Q: The target's only tryptophan sits in a helix at the binding site. What protein is this, and what is the binder?

A: The target is from CheA, the histidine kinase of bacterial chemotaxis, and the binder is a nanobody. All structures and outcomes here are computed, and no experiment backs them.

Q: Take these as the starting sequences, numbered sequentially along each chain rather than by an antibody scheme.

Target: MRFSEWEKDIFREASNIAISHGITSLSQMLGEPIEMEVPEVYMIKRAEFLKTLAENGISKSFVVMFNITEGLNGLAILQFPQKSATALAAVLMGMDPSQIEELDEMGKSAIMEVGNILISVYTDILSTLIGESVSLTPPIPASTLYDVEKELASGDLKDIENVVMFKNKFKKTELGIESYFYLVPTQASLEKIISRLEKEVKEG

Nanobody: EVQLVESGGGLVQAGGSLGLSCSASGLNFGLYRNGWYRQAPGKQREFVARITIRGRITYADTVKGRFTISRDNAKNTVYLQMNSLKPEDTAVYYCSSKFFGAPPYWGQGTLVTVSS

The predicted pose of the binder on its target:
């Protein structure tokens, strides 16, 4: 299953709307004008999702998981690869990135403040497309691929084959900050998203 | 920043014609449901015409056969051609753009006055 070009355009527009709500807060937090680029969106298989997550790093990056409890059901995952997490922590703590070998609890807390803003952007995208509020549980940190696989094996997620991946960069390119957001929906939730996209296009 | 700006309003005699346009910036019109609404003094805003993402058109019964909506996505512009105008068509005309479940965007409106 793949997104069509018009479905990708719809996700881009939903992203533009959601980003306009969140970018002021992010700029204030980082202390400079920051523009979040429009995310690239992909439909990928479970195996490719796990490979991408691992290649971006888990133990040396920032990874948090959320259960989705309203509007949709499934697992949401926010990842900052190691370089991005280090750069972000350094900016937030007023340090040089070379001074950060490993994220401590203060660095992780600082990154999570930015993470909360991005989560609002991504849930706004989803809420807009389905026409319902989307809510997440508090974050569940992940330190290993096993932590992620454990959440995928529990409950209604054991048979999930399709993952929606958002890849985003911040325009202040000297920092090199990227983020990944993964939506691992239940089959019913995936069908809801696709059905809403099709309904809006076909119906007047 | 998203802006919708209507133009083309004015005074016209009954039986006459008038063309409205609505130009948008900060959005991709081709992904929106675009439409026209109107509000006469002391009345609620009412639906006039709508064009969907795929170009399906719906009119209010009171304007069918007299009004034509069209859209030029390359120019981010939607049009309303109004023919055989009647005094009861007098209103402020608003364009609207709606994306899925998001709140609609509205223009500031353009006044159309139809004199008898």

Each round mutates the nanobody's parent sequence, the best design so far. What does p.Asn28Asp + p.Leu31His do?

A: In CDR1, Asn28 makes a backbone hydrogen bond to target Glu13, and Leu31 lies against target Asp9, Ile10 and Glu13. The pair is predicted to impair binding. Asp28 only grazes Glu13, and His31 retains just Asp9. An added acid near this acidic helix and the loss of leucine's nonpolar contact could both contribute.

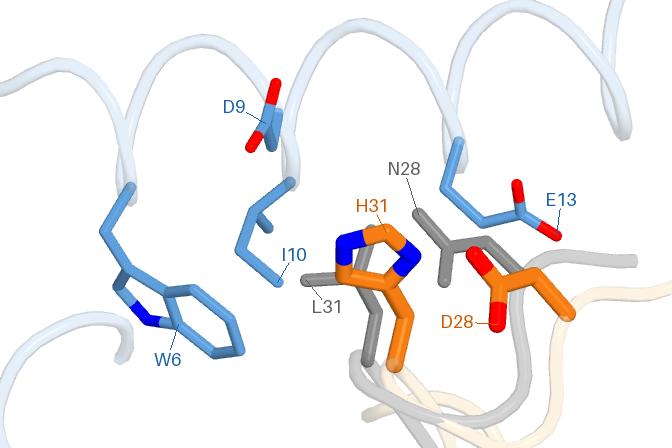
Nanobody p.Asn28Asp + p.Leu31His near target Trp6, Asp9, Ile10 and Glu13, with old side chains gray, new ones orange and target residues blue. Each close-up shows one of several predicted models, with close polar atoms joined by dashes; the description keeps to bonds found in a majority of the models.

Q: What about p.Tyr32Ile?

A: Tyr32, in CDR1, rests against target Glu13 and hydrogen-bonds to it. The mutation is predicted to be strongly deleterious, and the complex can no longer be placed reliably. Isoleucine has neither the ring nor the hydroxyl, so it probably cannot hold that glutamate.

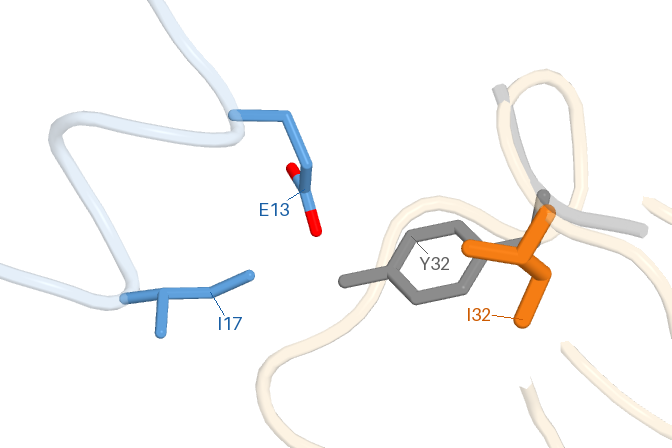
Nanobody p.Tyr32Ile near target Glu13 and Ile17.

Q: How does p.Arg54Lys + p.Gly101Phe fare?

A: Arg54 in CDR2 contacts target Val201, while Gly101 in CDR3 forms a backbone-to-backbone hydrogen bond with target Thr128. The combination is predicted to improve binding and becomes the parent sequence. Both interactions survive, and Phe101 also reaches target Ile130, Gly131 and Arg196. The extra coverage may help, but this round cannot apportion credit between the mutations.

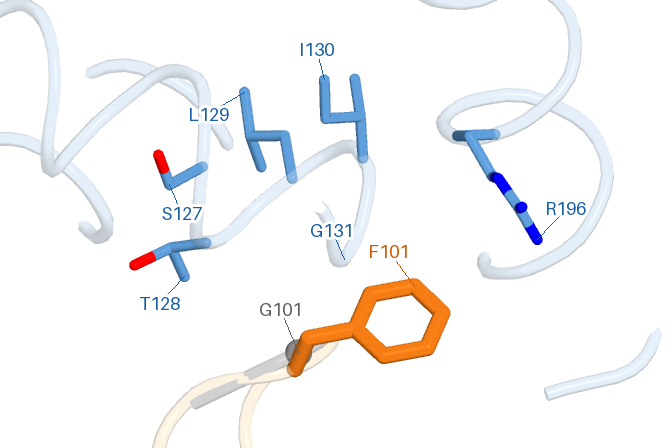
Nanobody p.Gly101Phe beside target Thr128, Ile130, Gly131 and Arg196.

Q: And p.Thr52Lys + p.Phe100Arg?

A: Thr52 in CDR2 touches target Gly204. Phe100 in CDR3 sits among target Ile10, Thr128, Leu129, Arg196, Leu197 and Glu200. This design is inferior by the score. Lys52 gains a salt bridge to target Glu203, and Arg100 hydrogen-bonds to the backbone of Arg196 and Leu197, but it loses Leu129. The new polar bonds may not repay putting a charge into a largely hydrophobic pocket.

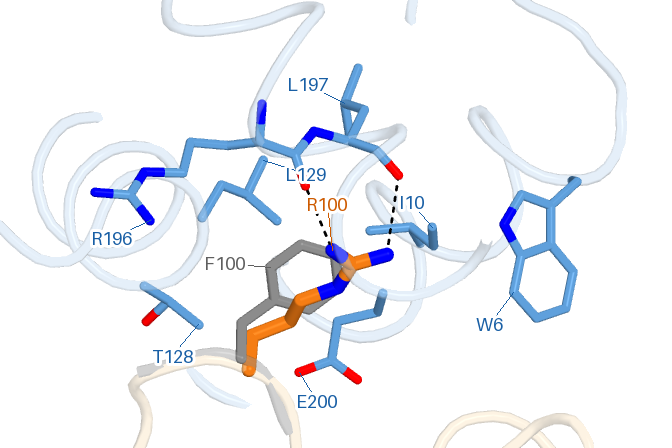
Nanobody p.Phe100Arg among target Ile10, Thr128, Leu129, Arg196, Leu197 and Glu200.

Q: What happens with p.Gly30Lys?

A: Gly30, in CDR1, has no consistent contact with the target. The mutation is predicted to strengthen binding and is carried forward. Lys30 lies along target Trp6 and forms a salt bridge with target Asp9, although nanobody Phe101 loses touch with target Arg196. Lysine seems well suited here, offering a hydrocarbon stem to the ring and a positive tip to the acid.

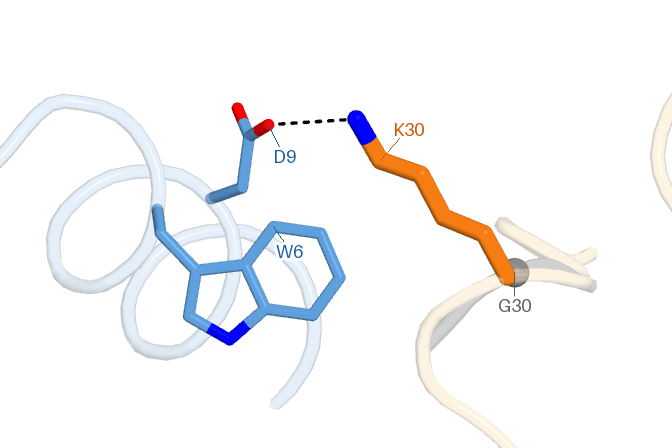
Nanobody p.Gly30Lys beside target Trp6 and Asp9.

Q: What of p.Phe101Ser + p.Tyr105Ile?

A: Besides its backbone bond, Phe101 leans on target Thr128, Ile130 and Gly131. Tyr105, also in CDR3, just brushes target Ile17. The pair is predicted to be neutral, so the parent sequence stays. Ser101 keeps the backbone bond and adds hydrogen bonds to the backbone of target Ser127 and Thr128, while Ile105 makes no lasting contact. Either the polar bonds compensate for the ring, or the ring contributes little.

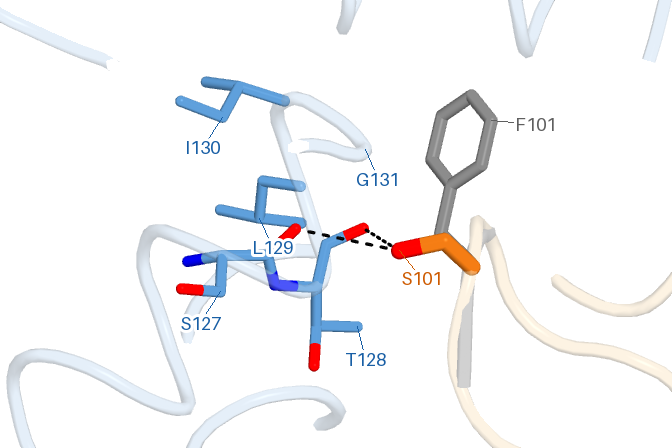
Nanobody p.Phe101Ser beside target Ser127, Thr128, Ile130 and Gly131.

Q: How about p.Leu27Phe + p.Phe99Met?

A: Leu27 in CDR1 hardly reaches target Glu13, whereas Phe99 in CDR3 nestles among target Ile10, Glu13, Ala14, Ile17, Thr128 and Leu129. The pair is predicted to weaken binding sharply. Phe27 stays peripheral, and Met99 retains only Glu13 and Ala14. Position 99 is the likelier cause, since a slender, flexible chain may fail to bridge the target's helices as a broad ring does.

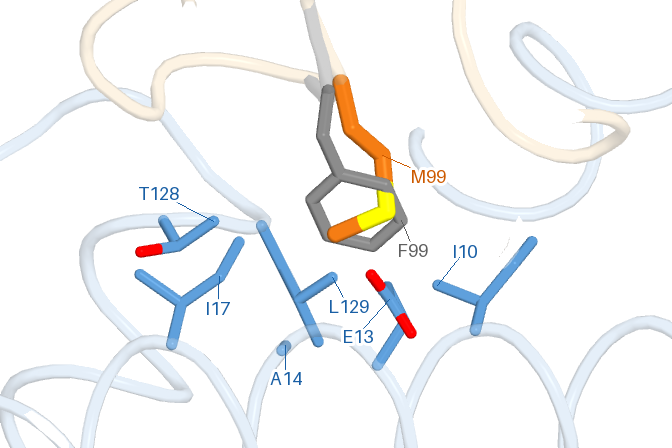
Nanobody p.Phe99Met among target Ile10, Glu13, Ala14, Ile17, Thr128 and Leu129.

Q: What does p.Tyr105Glu do?

A: Tyr105 has only its glancing contact with target Ile17. The mutation is predicted to leave binding essentially unchanged and is not kept. Glu105 does not engage the target. As with isoleucine, the position appears too peripheral for its chemistry to matter much.

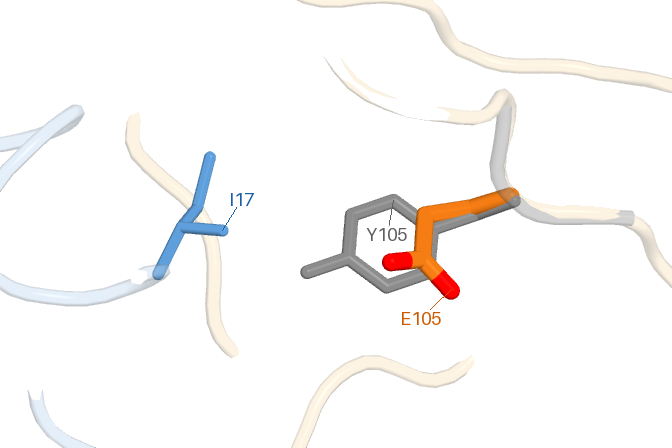
Nanobody p.Tyr105Glu near target Ile17.

Q: And p.Leu27Asn + p.Phe100Leu + p.Phe101Met?

A: Leu27 skims target Glu13, Phe100 fills the pocket that includes target Leu129 and Leu197, and Phe101 covers target Thr128, Ile130 and Gly131. The set is predicted to be highly deleterious. Asn27 remains marginal and Met101 keeps the backbone bond, but Leu100 misses Leu197. Nanobody Phe99 also loses Leu129, and nanobody Arg33 ends up near the like-charged target Arg196. An underfilled pocket may be shifting the interface, though no mutation is isolated.

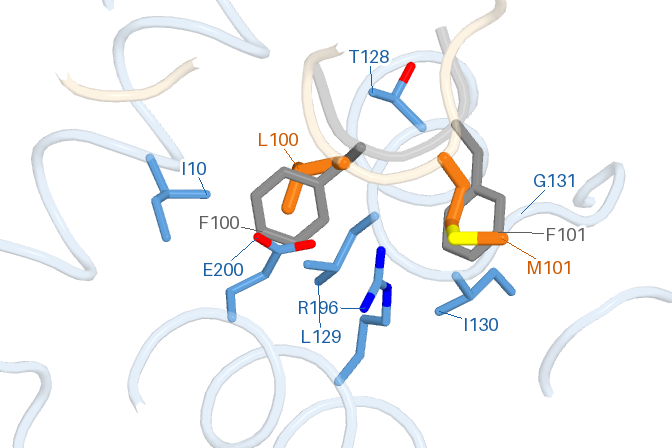
Nanobody p.Phe100Leu + p.Phe101Met near target Ile10, Thr128, Leu129, Ile130, Arg196 and Glu200.

Q: What comes of p.Asn34Met + p.Ile53Pro + p.Thr58Lys?

A: Ile53 in CDR2 touches target Trp6, while Asn34 in CDR1 and Thr58 in CDR2 have no regular partner on the target. Together the mutations are predicted to be beneficial, and they all enter the parent sequence. Pro53 contacts both Trp6 and target Gly204, nanobody Lys54 now reaches Trp6, and nanobody Arg56 meets target Glu203. Proline may settle CDR2 into a closer fit, but Met34 and Lys58, though still out of contact, could act indirectly.

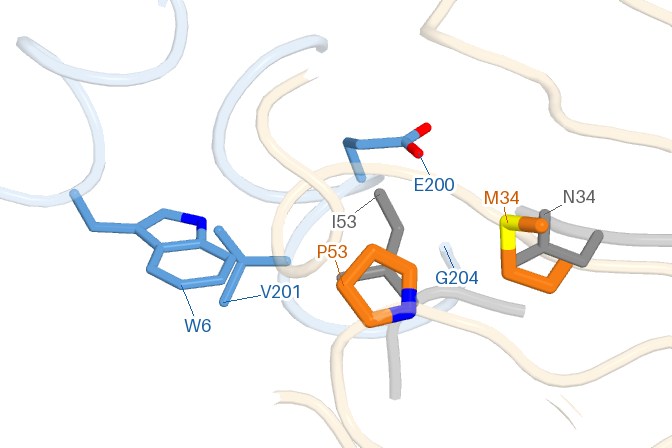
Nanobody p.Asn34Met + p.Ile53Pro with target Trp6, Glu200, Val201 and Gly204.

Q: How does p.Thr52Ser compare?

A: Thr52 now rests on target Glu203 and Gly204. The variant is about level by the score and is not adopted. Ser52 only skirts the target from Val201 to Gly204, which suggests that threonine's methyl group adds little.

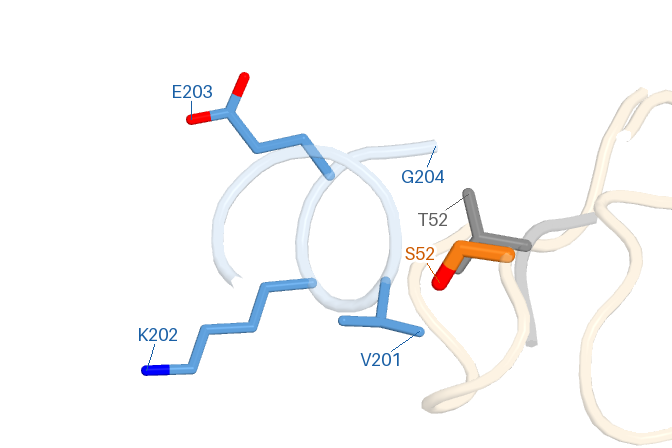
Nanobody p.Thr52Ser beside target Val201, Lys202, Glu203 and Gly204.

Q: And p.Ile57Thr?

A: Ile57, in CDR2, makes no sustained contact with the target. The mutation is predicted to be neutral, and the parent sequence stands. Thr57 is just as uninvolved, so the added polarity presumably goes unfelt at the interface.

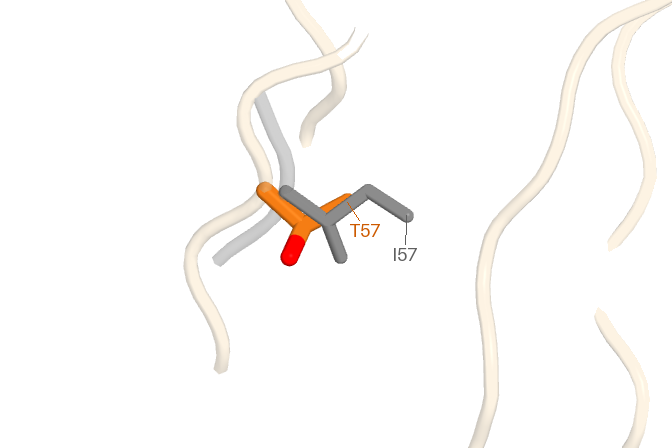
Nanobody p.Ile57Thr, with no target residue close enough to draw.

Q: What about p.Tyr32Gln + p.Arg33Tyr + p.Phe99Arg?

A: Tyr32 holds target Glu13, Arg33 in CDR1 hydrogen-bonds to the backbone of target Gly204, and Phe99 occupies the patch around target Ile10, Ile17 and Leu129. The set is predicted to impair binding severely, and no dependable arrangement of the complex emerges. Losing the Tyr32 ring and forcing a charge into the Phe99 patch are both plausible causes. The effect of Tyr33 cannot be separated.

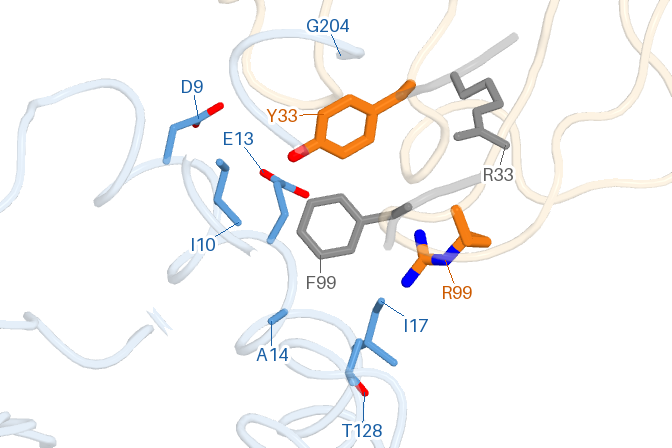
Nanobody p.Arg33Tyr + p.Phe99Arg near target Ile10, Glu13, Ile17, Thr128 and Gly204.

Q: What does the reversion p.Phe101Gly do?

A: Phe101 lies across the target from Thr128 to Gly131, with its backbone bonded to Thr128. The reversion is predicted to make little difference, and Phe101 stays. Gly101 preserves only the backbone bond. Elsewhere, nanobody Arg50 and Thr52 gain hydrogen bonds to the backbone of target Glu203 and Lys202, respectively, and nanobody Pro53 reaches target Val201. The ring thus looks dispensable in this parent sequence, perhaps because these other contacts compensate.

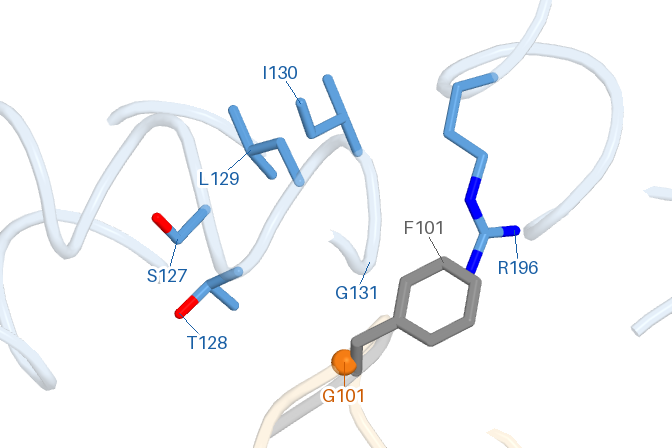
Nanobody p.Phe101Gly beside target Thr128, Leu129, Ile130 and Gly131.

Q: How does p.Lys30Arg + p.Tyr32Phe + p.Tyr105Leu turn out?

A: Lys30 engages target Trp6 and Asp9, Tyr32 bonds to target Glu13, and Tyr105 grazes target Ile17. The result is inferior by the score. Arg30 reproduces the lysine's contacts, and Leu105 is out of contact at a position that has been tolerant. Phe32 still rests on Glu13 but cannot hydrogen-bond to it, making the missing hydroxyl the likeliest explanation.

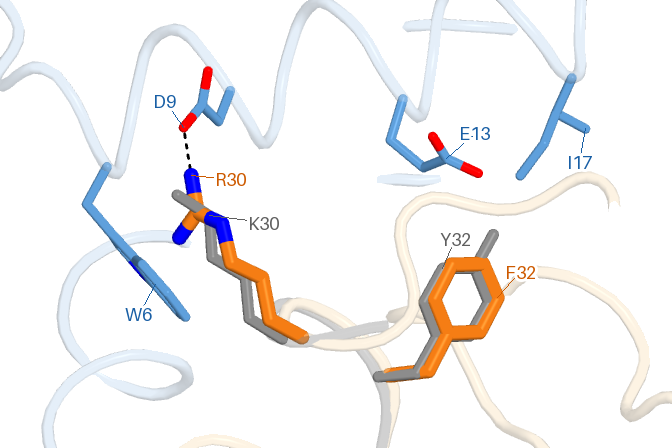
Nanobody p.Lys30Arg + p.Tyr32Phe near target Trp6, Asp9, Glu13 and Ile17.

Q: And p.Leu31Ser + p.Arg56Gly + p.Phe101Leu?

A: Leu31 sits against target Trp6, Asp9, Ile10 and Glu13, Arg56 against target Glu203, and Phe101 against the stretch from target Thr128 to Gly131. These mutations are predicted to weaken binding greatly. Ser31 and Gly56 scarcely reach the target, while Leu101 keeps the backbone bond and Gly131. Nanobody Asn28 also loses its hydrogen bond to Glu13, and nanobody Lys30 slips off Trp6. Since position 101 tolerates even glycine, the shortened side chains at 31 and 56 are the stronger suspects.

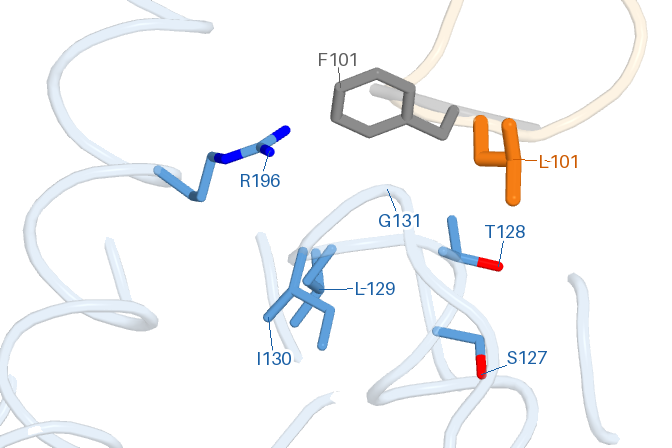
Nanobody p.Phe101Leu beside target Thr128, Leu129, Ile130 and Gly131.

Q: Which design is best overall?

A: It carries p.Gly30Lys + p.Asn34Met + p.Ile53Pro + p.Arg54Lys + p.Thr58Lys + p.Gly101Phe. It is far superior to the start by the score, and its interface is predicted with confidence.

Its sequence is: EVQLVESGGGLVQAGGSLGLSCSASGLNFKLYRMGWYRQAPGKQREFVARITPKGRIKYADTVKGRFTISRDNAKNTVYLQMNSLKPEDTAVYYCSSKFFFAPPYWGQGTLVTVSS

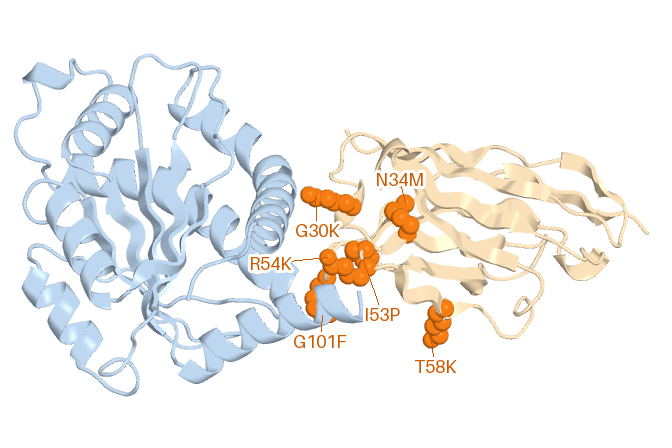
The whole final complex, with the target pale blue, the nanobody pale orange and side chains that differ from the start shown as orange spheres.

Q: What does this target want from a binder?

A: The predictions favor an aromatic core, with nanobody Phe99 and Phe100 filling the largely hydrophobic surface around target Ile10, Ile17, Leu129 and Leu197. Along the target's acidic helix, they favor Tyr32 with both ring and hydroxyl at Glu13, Asn28 and nonpolar Leu31 alongside, and a long, positive side chain at 30 for Trp6 and Asp9. Lys30 is the only gain traced to a single mutation.

In CDR2, the favored design sets Pro53 and Lys54 against target Trp6 and Arg56 against target Glu203, though their individual worth is unresolved. Position 101 keeps a backbone bond to target Thr128 with varied side chains, and positions 57 and 105 appear permissive.

The predictions argue against replacing Tyr32, putting smaller or charged residues at 99 or 100, and putting polar ones at 31, although most of that evidence comes from combined mutations.